Substitutions in a nanobody against a Paenibacillus monooxygenase

The target is an antibiotic biosynthesis monooxygenase from Paenibacillus, possibly one domain of it.

Target sequence: MYIEMLTIVVQEGFAEQVAARFTAPAEVEKAEGFLDLSVMAKRPSKGEQEVIVMIRWSSEAHWKAWEVSEPHLEGHRRERERGKPPFVVSSKSAVYAVHATKGPAGAE

Starting nanobody, numbered sequentially rather than by an antibody scheme: QVQLQESGGGLVQPGGSLRLSCAASGSSVSRYAMGWYRQPPGKQREWVATIQPNGRLFYADSVKGRFAISRDNAKNTVYLQMNDLKPEDTAVYYCNAVKGWDSSWGQGTQVTVSS

Predicted structure:
């Protein structure tokens, strides 16, 4: 399993816009190896709010195939043309290989 | 697509007041997060105030207690009441409308606070 995390800091009050943006129907959910996408908001602090978009992939190879795919590249092109919304303070991305997981206790 | 036109800028003395208006056309302001931004001379644009579709209000620390954002849906207009104006409030003020990841800007209105 391979996890992509996009960390977006927004002006307080704009977490819903991030959620709506990333849960709208898109090409990424059709990609082979896409498992799910979650949008998580941290409690606001000092007029800002951190929002994380977490995408789970079956493997690094599936994530890599998406990263070089035309639907993904076209999406980046559209974002470049649109420009950054004024409420976005900063954004960064990171990827993680899952080394271990733990299930619920007592599952039979 | 929403179109925005600001008005109400001008020259005012320190301690004075101004009311900026942002008239919208092409769509209802109630569907947008409406905001005011300003660009002081030689500085980057900075956020001032926001009114969300649900009516929640947010202000930059530098204007809290002095500025008030409001919305009149019947007139399709957003306002910025600016009280106790200071020289550092001198800037071009821009109205912004956000829906999802898209935003629209007005042309700006000049506010000058000078003795």
């Amino acid at each position: 399993m391979y996890i992509e995390m996009l960390t977006i800091v927004v002006q307080e009050g704009f977490a819903e816009q991030v959620a709506a943006r990333f849960t709208a129907p898109a090409e990424v959910e059709k990609a082979e190896g896409f498992l799910d996408l979650s949008v998580m908001a941290k409690r606001p602090s000092k007029g800002e709010q951190e929002v994380i978009v977490m995408i789970r992939w079956s493997s690094e190879a599936h994530w890599k195939a998406w990263e070089v795919s035309e639907p993904h590249l076209e999406g980046h092109r559209r974002e470049r043309e649109r420009g950054k919304p004024p409420f976005v303070v900063s954004s960064k991305s990171a990827v993680y290989a899952v080394h271990a997981t733990k299930g619920p206790a007592g599952a039979e | 697509q929403v179109q925005l036109q600001e008005s109400g800028g001008g020259l005012v003395q320190p301690g004075g007041s101004l009311r900026l208006s942002c008239a919208a056309s092409g769509s209802s302001v109630s569907r947008y997060a409406m905001g005011w931004y300003r660009q002081p001379p030689g500085k980057q644009r900075e956020w001032v105030a926001t009114i969300q579709p649900n009516g929640r209000l947010f202000y930059a620390d530098s204007v809290k207690g002095r500025f008030a954002i409001s919305r009149d849906n019947a007139k399709n207009t957003v306002y910025l009441q600016m009280n106790d104006l200071k020289p550092e409030d001198t800037a071009v003020y821009y109205c912004n409308a956000v829906k999802g990841w898209d935003s629209s800007w007005g042309q700006g209105t000049q506010v000058t606070v000078s003795s």

All structures, and all judgments of whether a change helps, harms or preserves binding, are computed predictions rather than measurements.

The first step makes Q52N and F58Y in the nanobody's CDR2 and W101F in CDR3. Gln52 hydrogen bonds to the target's Gln17 and Gly13 backbone, Phe58 rests against its Glu12 and Gly13, and Trp101 lies among its Gln17, Val18, Arg21, Pro85, Phe87 and Val88. The variant ranks lower than the start. Asn52 trades Gln17 for Glu16, Tyr58 keeps the old contacts, and Phe101 gains Phe22 but loses Gln17 and Val88. The smaller ring may fill this site less well, though its effect is not isolated.

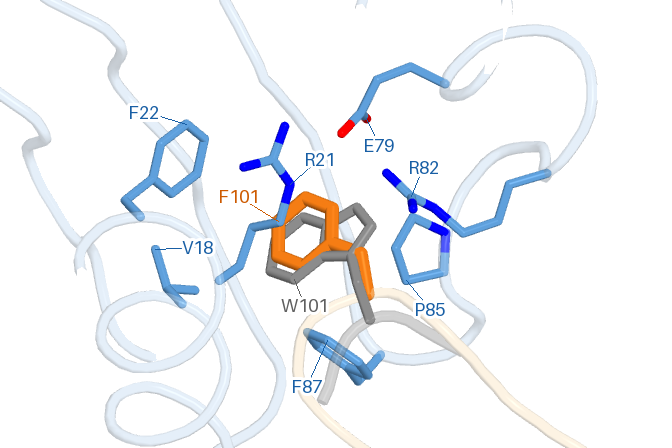
W101F, with the old side chain in gray, the new one in orange, and target residues including Val18, Arg21, Phe22 and Phe87 in blue. The close-ups each come from a single predicted structure, whose polar contacts are dashed; the text follows the consensus of the predictions, so the two can differ.

Again from the start, step 2 pairs W101F with T50L in CDR2, where Thr50 touches the target's Phe14. This design ranks far lower. It has no reliably predicted placement on the target, so contacts cannot show which substitution is responsible.

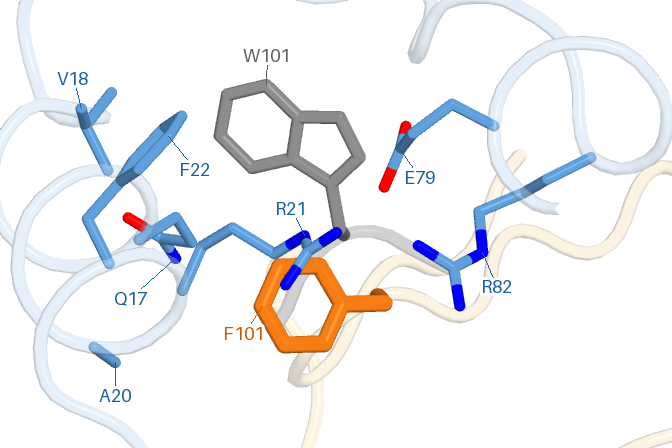
W101F laid onto the earlier design's pose, near the target's Gln17, Val18, Arg21 and Phe22.

Step 3 makes N96F, V98A and S103W in CDR3. Asn96 only grazes the target's Pro86, Val98 touches its Phe14 and Phe87, and Ser103 touches Pro86. The result ranks higher and becomes the best design so far. Phe96 meets Phe14, Pro86 and Phe87, Ala98 keeps only Phe87, and Trp103 stretches along the target's loop at Arg82, Lys84, Pro85 and Pro86. The nanobody's Gly100 also gains a backbone hydrogen bond to the target's Gln17. The new rings probably bury more nonpolar surface, perhaps in room freed by alanine, but no substitution can be credited alone.

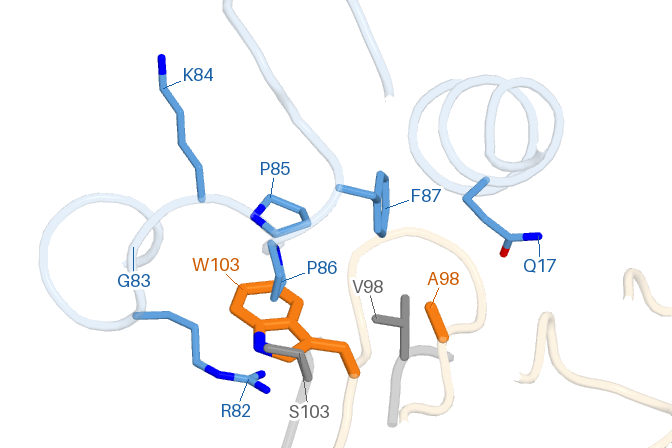
S103W and V98A beside the target's Arg82, Lys84, Pro85, Pro86 and Phe87.

Step 4, F96Y, adds a hydroxyl to the ring that touches the target's Phe14, Pro86 and Phe87. It ranks lower. Tyr96 retains only Phe14, suggesting that this nonpolar site accommodates a polar tip poorly.

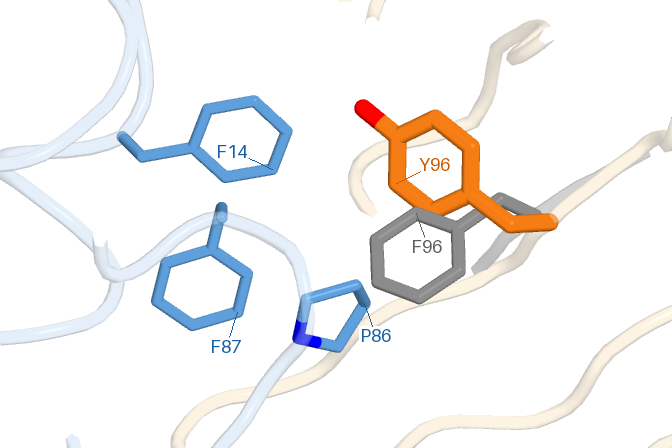
F96Y with the target's Phe14, Pro86 and Phe87.

In step 5, F58H replaces the ring lying against the target's Glu12 and Gly13. The ranking is essentially unchanged, and Phe58 stays. His58 keeps both contacts and hydrogen bonds to Glu12. Such a bond may gain little where water competes for the same groups.

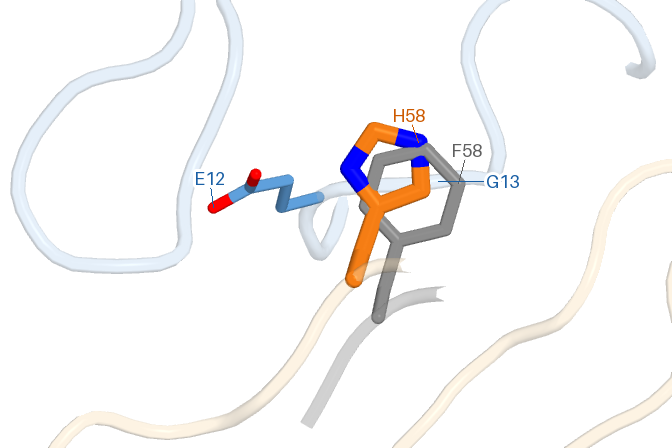
F58H next to the target's Glu12 and Gly13.

Step 6 combines F58K, at that same Glu12 and Gly13 contact, with G100T in CDR3, where the glycine backbone bonds to the target's Gln17. The pair ranks far lower. Lys58 forms a salt bridge with Glu12 but leaves Gly13, while Thr100 touches the target's Ala20 and loses the backbone bond. The charge pair seems not to repay the lost ring contact, a possible shift in CDR3, or both.

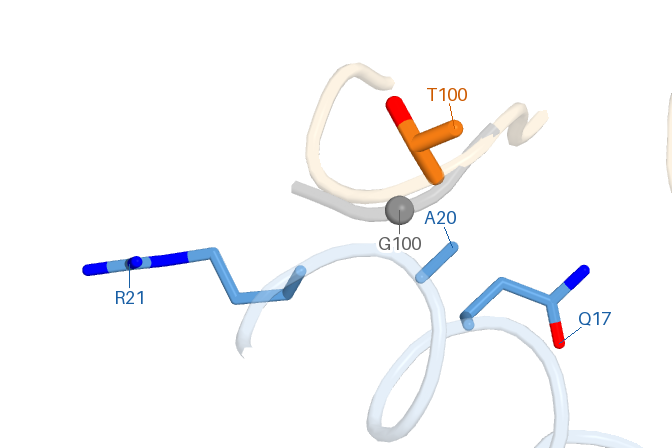
G100T near the target's Gln17, Ala20 and Arg21.

Step 7 tries T50L alone, replacing the threonine against the target's Phe14. It ranks higher and is carried forward. Leu50 touches both Gly13 and Phe14, and the nanobody's framework Trp47 now reaches Phe14 too. A longer nonpolar side chain likely seals this patch better. The drop in step 2 therefore seems tied to W101F or the earlier CDR3 rather than to leucine itself.

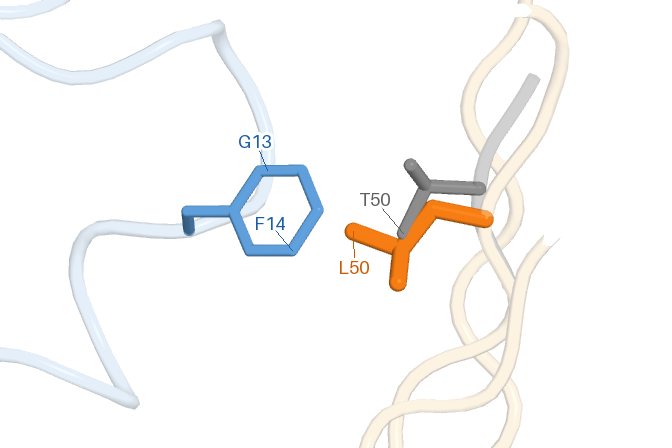
T50L against the target's Gly13 and Phe14.

Step 8 makes L50W, N54H and W101I. Leu50 covers the target's Gly13 and Phe14, Asn54 in CDR2 brushes its Glu16, and Trp101 spans the site around its Val18, Arg21 and Phe87. Together they rank far lower. Trp50 keeps only Phe14, His54 has no persistent partner, and Ile101 retains just Arg21, with a new backbone bond to Arg82. Too much bulk at 50 and too little reach at 101 may both contribute.

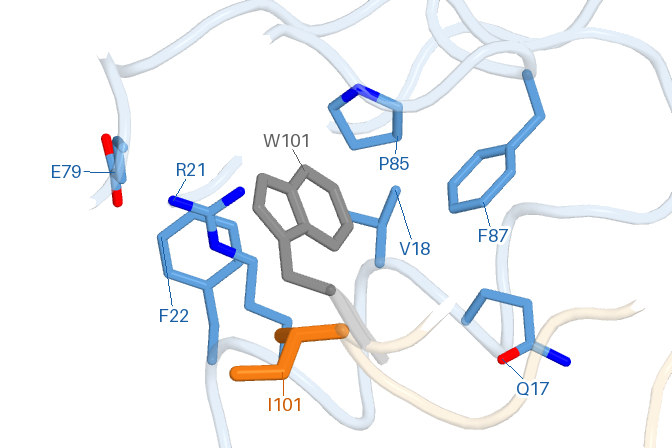
W101I among the target's Gln17, Val18, Arg21, Pro85 and Phe87.

Step 9, W101S, removes the ring that bridges the target's helix at Gln17, Val18 and Arg21 and its loop at Pro85, Phe87 and Val88. The design ranks lower. Ser101 merely skims Arg21 and Arg82, and the nanobody's Gly100 loses its bond to Gln17. Tryptophan appears both to fill the site and to steady the neighbouring backbone.

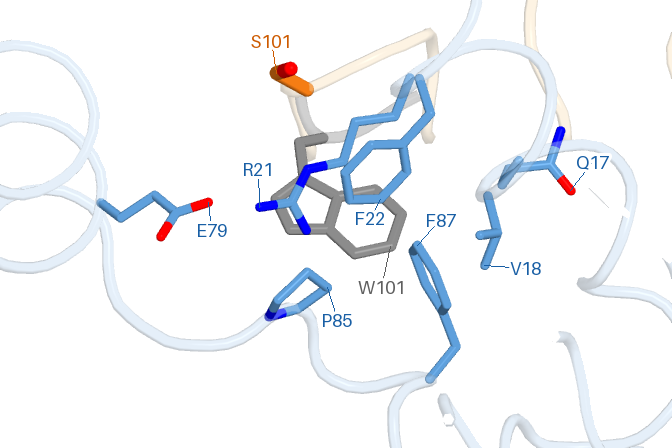
W101S with the target's Val18, Arg21, Pro85 and Phe87.

Step 10 puts W101L in that site and adds A33T in CDR1, where Ala33 touches the target's Gln17. It ranks about level with the best design so far and is not kept. Leu101 contacts the target's Val18, Arg21, Phe22 and Pro85, while Thr33 touches Phe14 and hydrogen bonds to Gln17. Leucine may be an adequate filler, or threonine may offset what it loses.

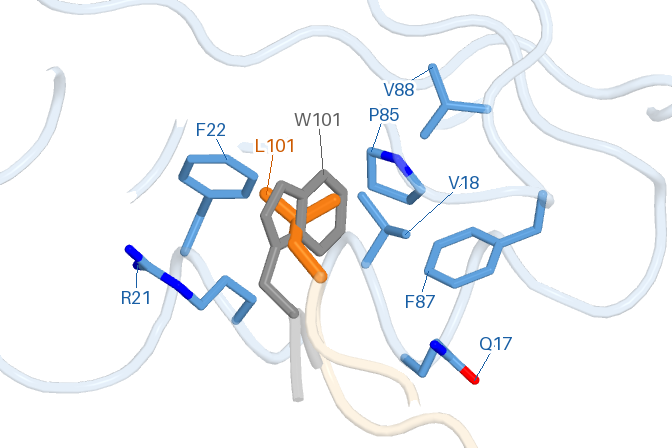
W101L among the target's Val18, Arg21, Phe22 and Pro85.

Step 11 makes Q52L and F58N. Gln52 now hydrogen bonds to the target's Glu16 and Gly13 backbone, and Phe58 covers Glu12 and Gly13. The variant ranks far lower. Both replacements make only faint contact. Leucine cannot form side-chain hydrogen bonds and asparagine lacks a ring's broad face, which probably loosens CDR2's hold.

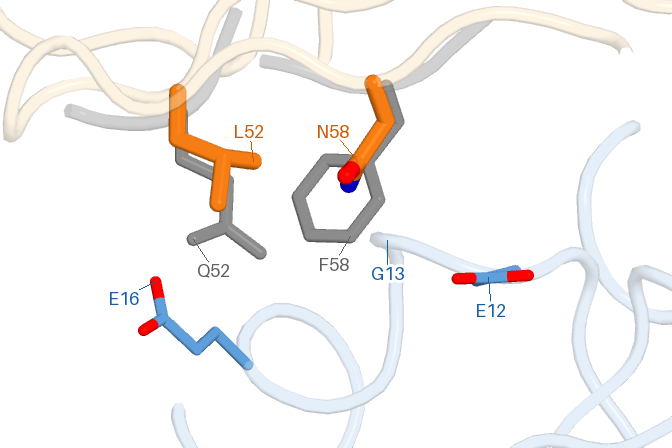
Q52L and F58N near the target's Glu12, Gly13 and Glu16.

In step 12, L50A and F58I alter the residues covering the target's Glu12, Gly13 and Phe14. This ranks lower. Ile58 preserves the old contacts, but Ala50 no longer reaches Gly13, and the nanobody's Phe96 loses the target's Pro86 and Phe87. Less bulk in CDR2 may let the whole nanobody settle differently.

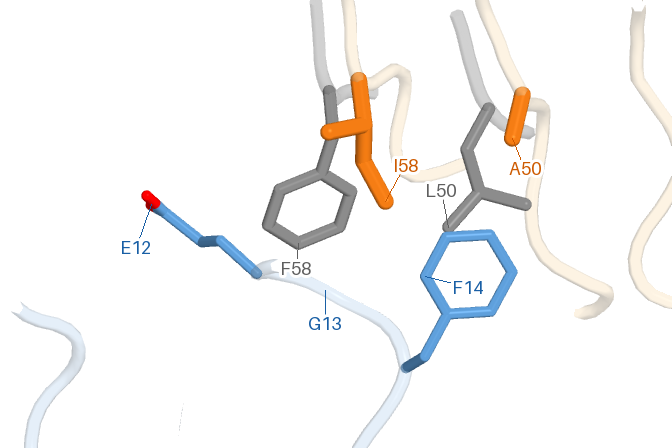
F58I and L50A with the target's Glu12, Gly13 and Phe14.

Step 13 makes F96M, K99L and D102T in CDR3. Phe96 touches the target's Phe14, Pro86 and Phe87, while Lys99 and Asp102 lightly brush Gln17 and Arg82, respectively. The combination ranks lower. Met96 holds only Phe14, the other two make no lasting contact, and the Gly100 backbone bond disappears. A flexible chain may be a poor stand-in for the ring at 96, though the other substitutions could contribute.

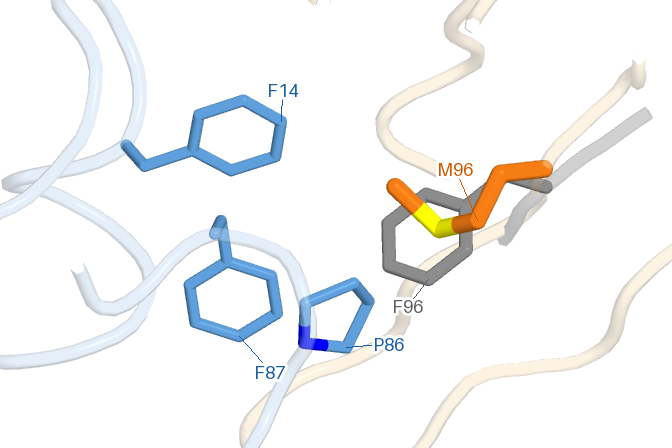
F96M beside the target's Phe14, Pro86 and Phe87.

Step 14 changes two of those residues with F96P and D102S, again at the target's Phe14, Pro86 and Phe87 patch and near Arg82. The design ranks far lower, and its position on the target is uncertain. Proline removes both the aromatic ring and a backbone hydrogen-bond donor, so it may distort the base of CDR3.

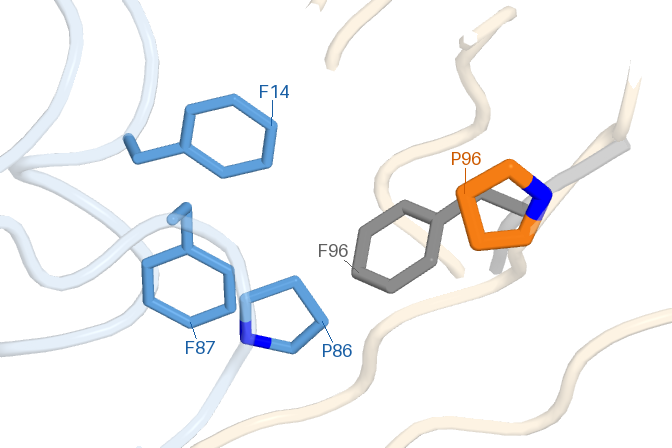
F96P laid onto the earlier design's pose, with the target's Phe14, Pro86 and Phe87.

Step 15 returns to Q52N and F58Y, replacing the glutamine bonded to the target's Gly13 and Glu16 and the ring over Glu12 and Gly13. The pair ranks higher and becomes the best design so far. Asn52 keeps only the Gly13 backbone bond, Tyr58 keeps the ring contacts, and the nanobody's Trp101 picks up the target's Phe22. These small changes do not clearly explain the gain. Step 1 had the same pair, but with W101F and without the substitutions kept since.

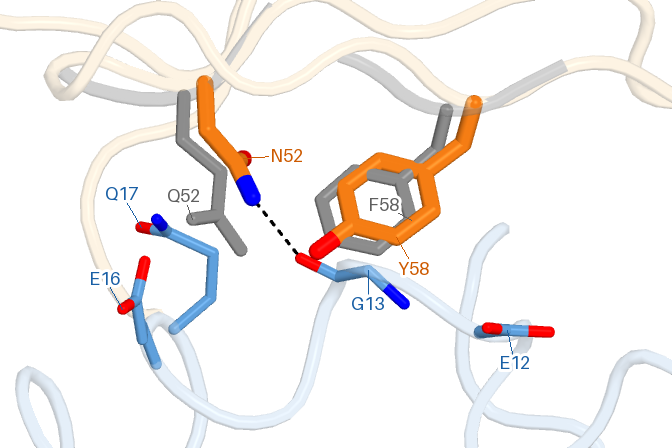
Q52N and F58Y with the target's Glu12, Gly13, Glu16 and Gln17.

Step 16 makes A33E and G100R, at two small residues that both contact the target's Gln17. It ranks far lower, with no dependable model of the complex. Long charged side chains may not fit so close to the target's helix, and arginine could also be repelled by its Arg21.

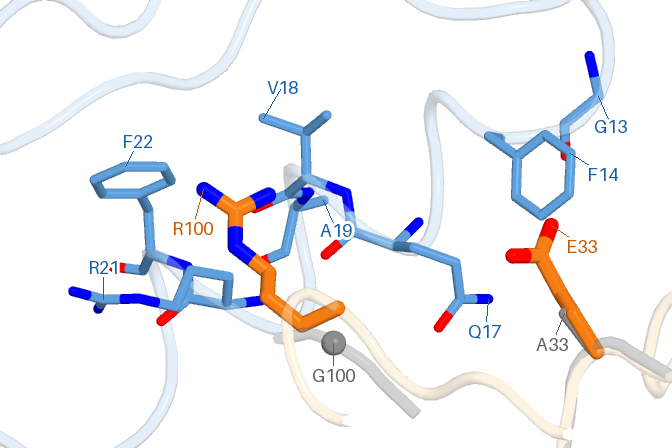
G100R and A33E laid onto the earlier design's pose, near the target's Phe14, Gln17 and Arg21.

Step 17 combines A33Y, W101L and W103D. Ala33 touches the target's Gln17, Trp101 bridges its helix and loop, and Trp103 lines that loop from Arg82 to Pro86. The variant ranks far lower and has no trustworthy predicted placement. Since Leu101 was tolerated in step 10, crowding by Tyr33 or losing the ring at 103 is the likelier cause.

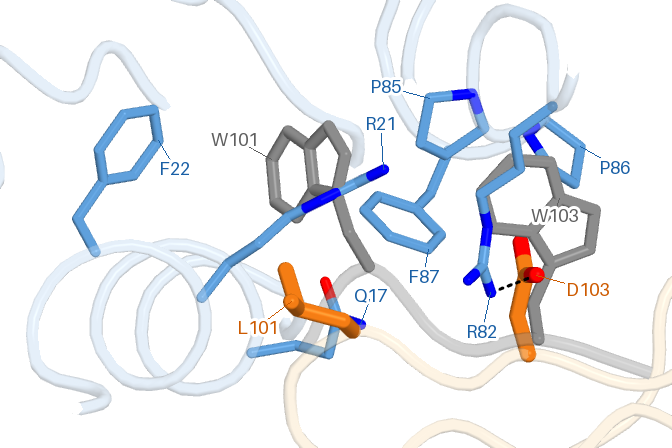
W101L and W103D with the target's Arg21, Arg82, Pro85 and Pro86.

Step 18 makes L50D, where leucine covers the target's Gly13 and Phe14, and G100A, where the backbone bonds to Gln17. The result ranks far lower. Ala100 preserves that bond and adds the target's Ala20 and Arg21, while Asp50 touches only Phe14. Burying a carboxylate against a nonpolar ring is the more plausible cost, although alanine is not tested alone.

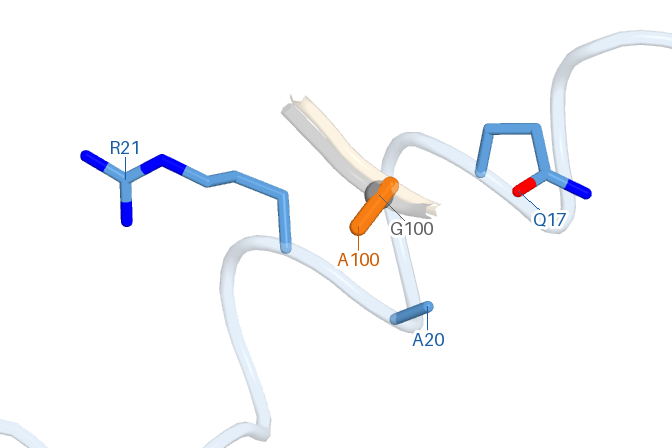
G100A beside the target's Gln17, Ala20 and Arg21.

Step 19 makes L50I, N54Y and D102V. Leu50 touches the target's Gly13 and Phe14, and Asn54 and Asp102 graze Glu16 and Arg82, respectively. This ranks lower. Tyr54 settles against Glu16 and Val102 remains marginal, but Ile50 loses Gly13, and the nanobody's Asn52 swaps its Gly13 bond for one to Glu16. Isoleucine's different branching or the added ring may displace CDR2.

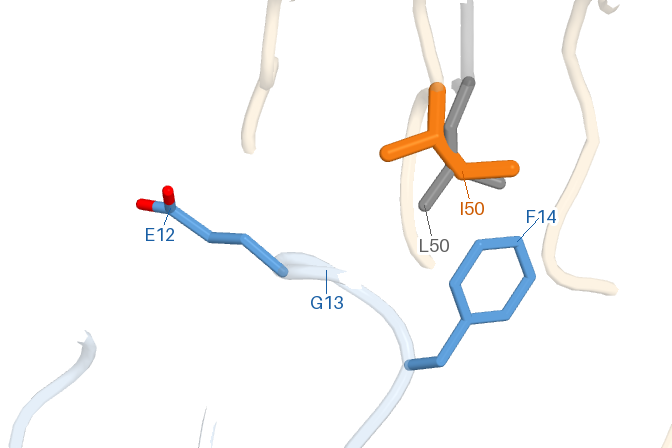
L50I with the target's Glu12, Gly13 and Phe14.

The best design overall comes from step 15 and carries T50L, Q52N, F58Y, N96F, V98A and S103W. It ranks far higher than the start, with a confidently predicted interface.

Final sequence: QVQLQESGGGLVQPGGSLRLSCAASGSSVSRYAMGWYRQPPGKQREWVALINPNGRLYYADSVKGRFAISRDNAKNTVYLQMNDLKPEDTAVYYCFAAKGWDWSWGQGTQVTVSS

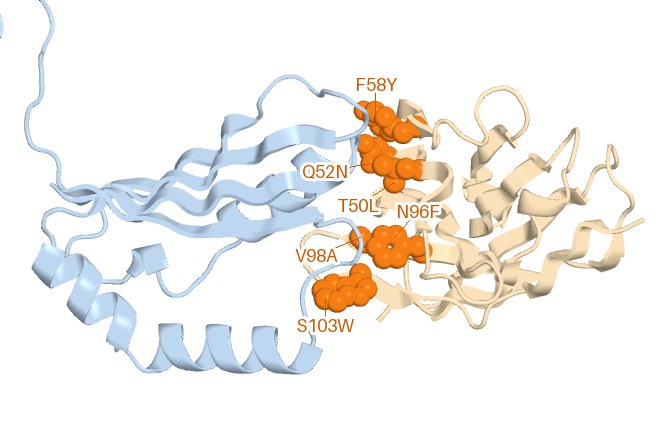
The final complex, with the target in pale blue, the nanobody in pale orange and the side chains that differ from the start as orange spheres.

The predictions favor nonpolar coverage of the target's Phe14, Pro86 and Phe87 and of the site around its Val18, Arg21 and Phe22. In CDR3, that means phenylalanine rather than tyrosine at 96, a large hydrophobic residue at 101, with tryptophan the best supported, and tryptophan at 103 along the target's loop, introduced together with Ala98. The nanobody's framework Tyr37, Trp47 and Trp105 complete this surface. In CDR2, the predictions favor leucine at 50, the only residue tried there that reaches both Gly13 and Phe14, an amide at 52 to bond to the Gly13 backbone, and a ring at 58 over Glu12 and Gly13. Small residues look safest at 33 and 100, beside the target's Gln17. Serine at 101 is disfavored. On evidence from combined substitutions only, so are proline at 96, new charges at 33, 50, 100 or 103, and giving up the ring at 58 for a salt bridge.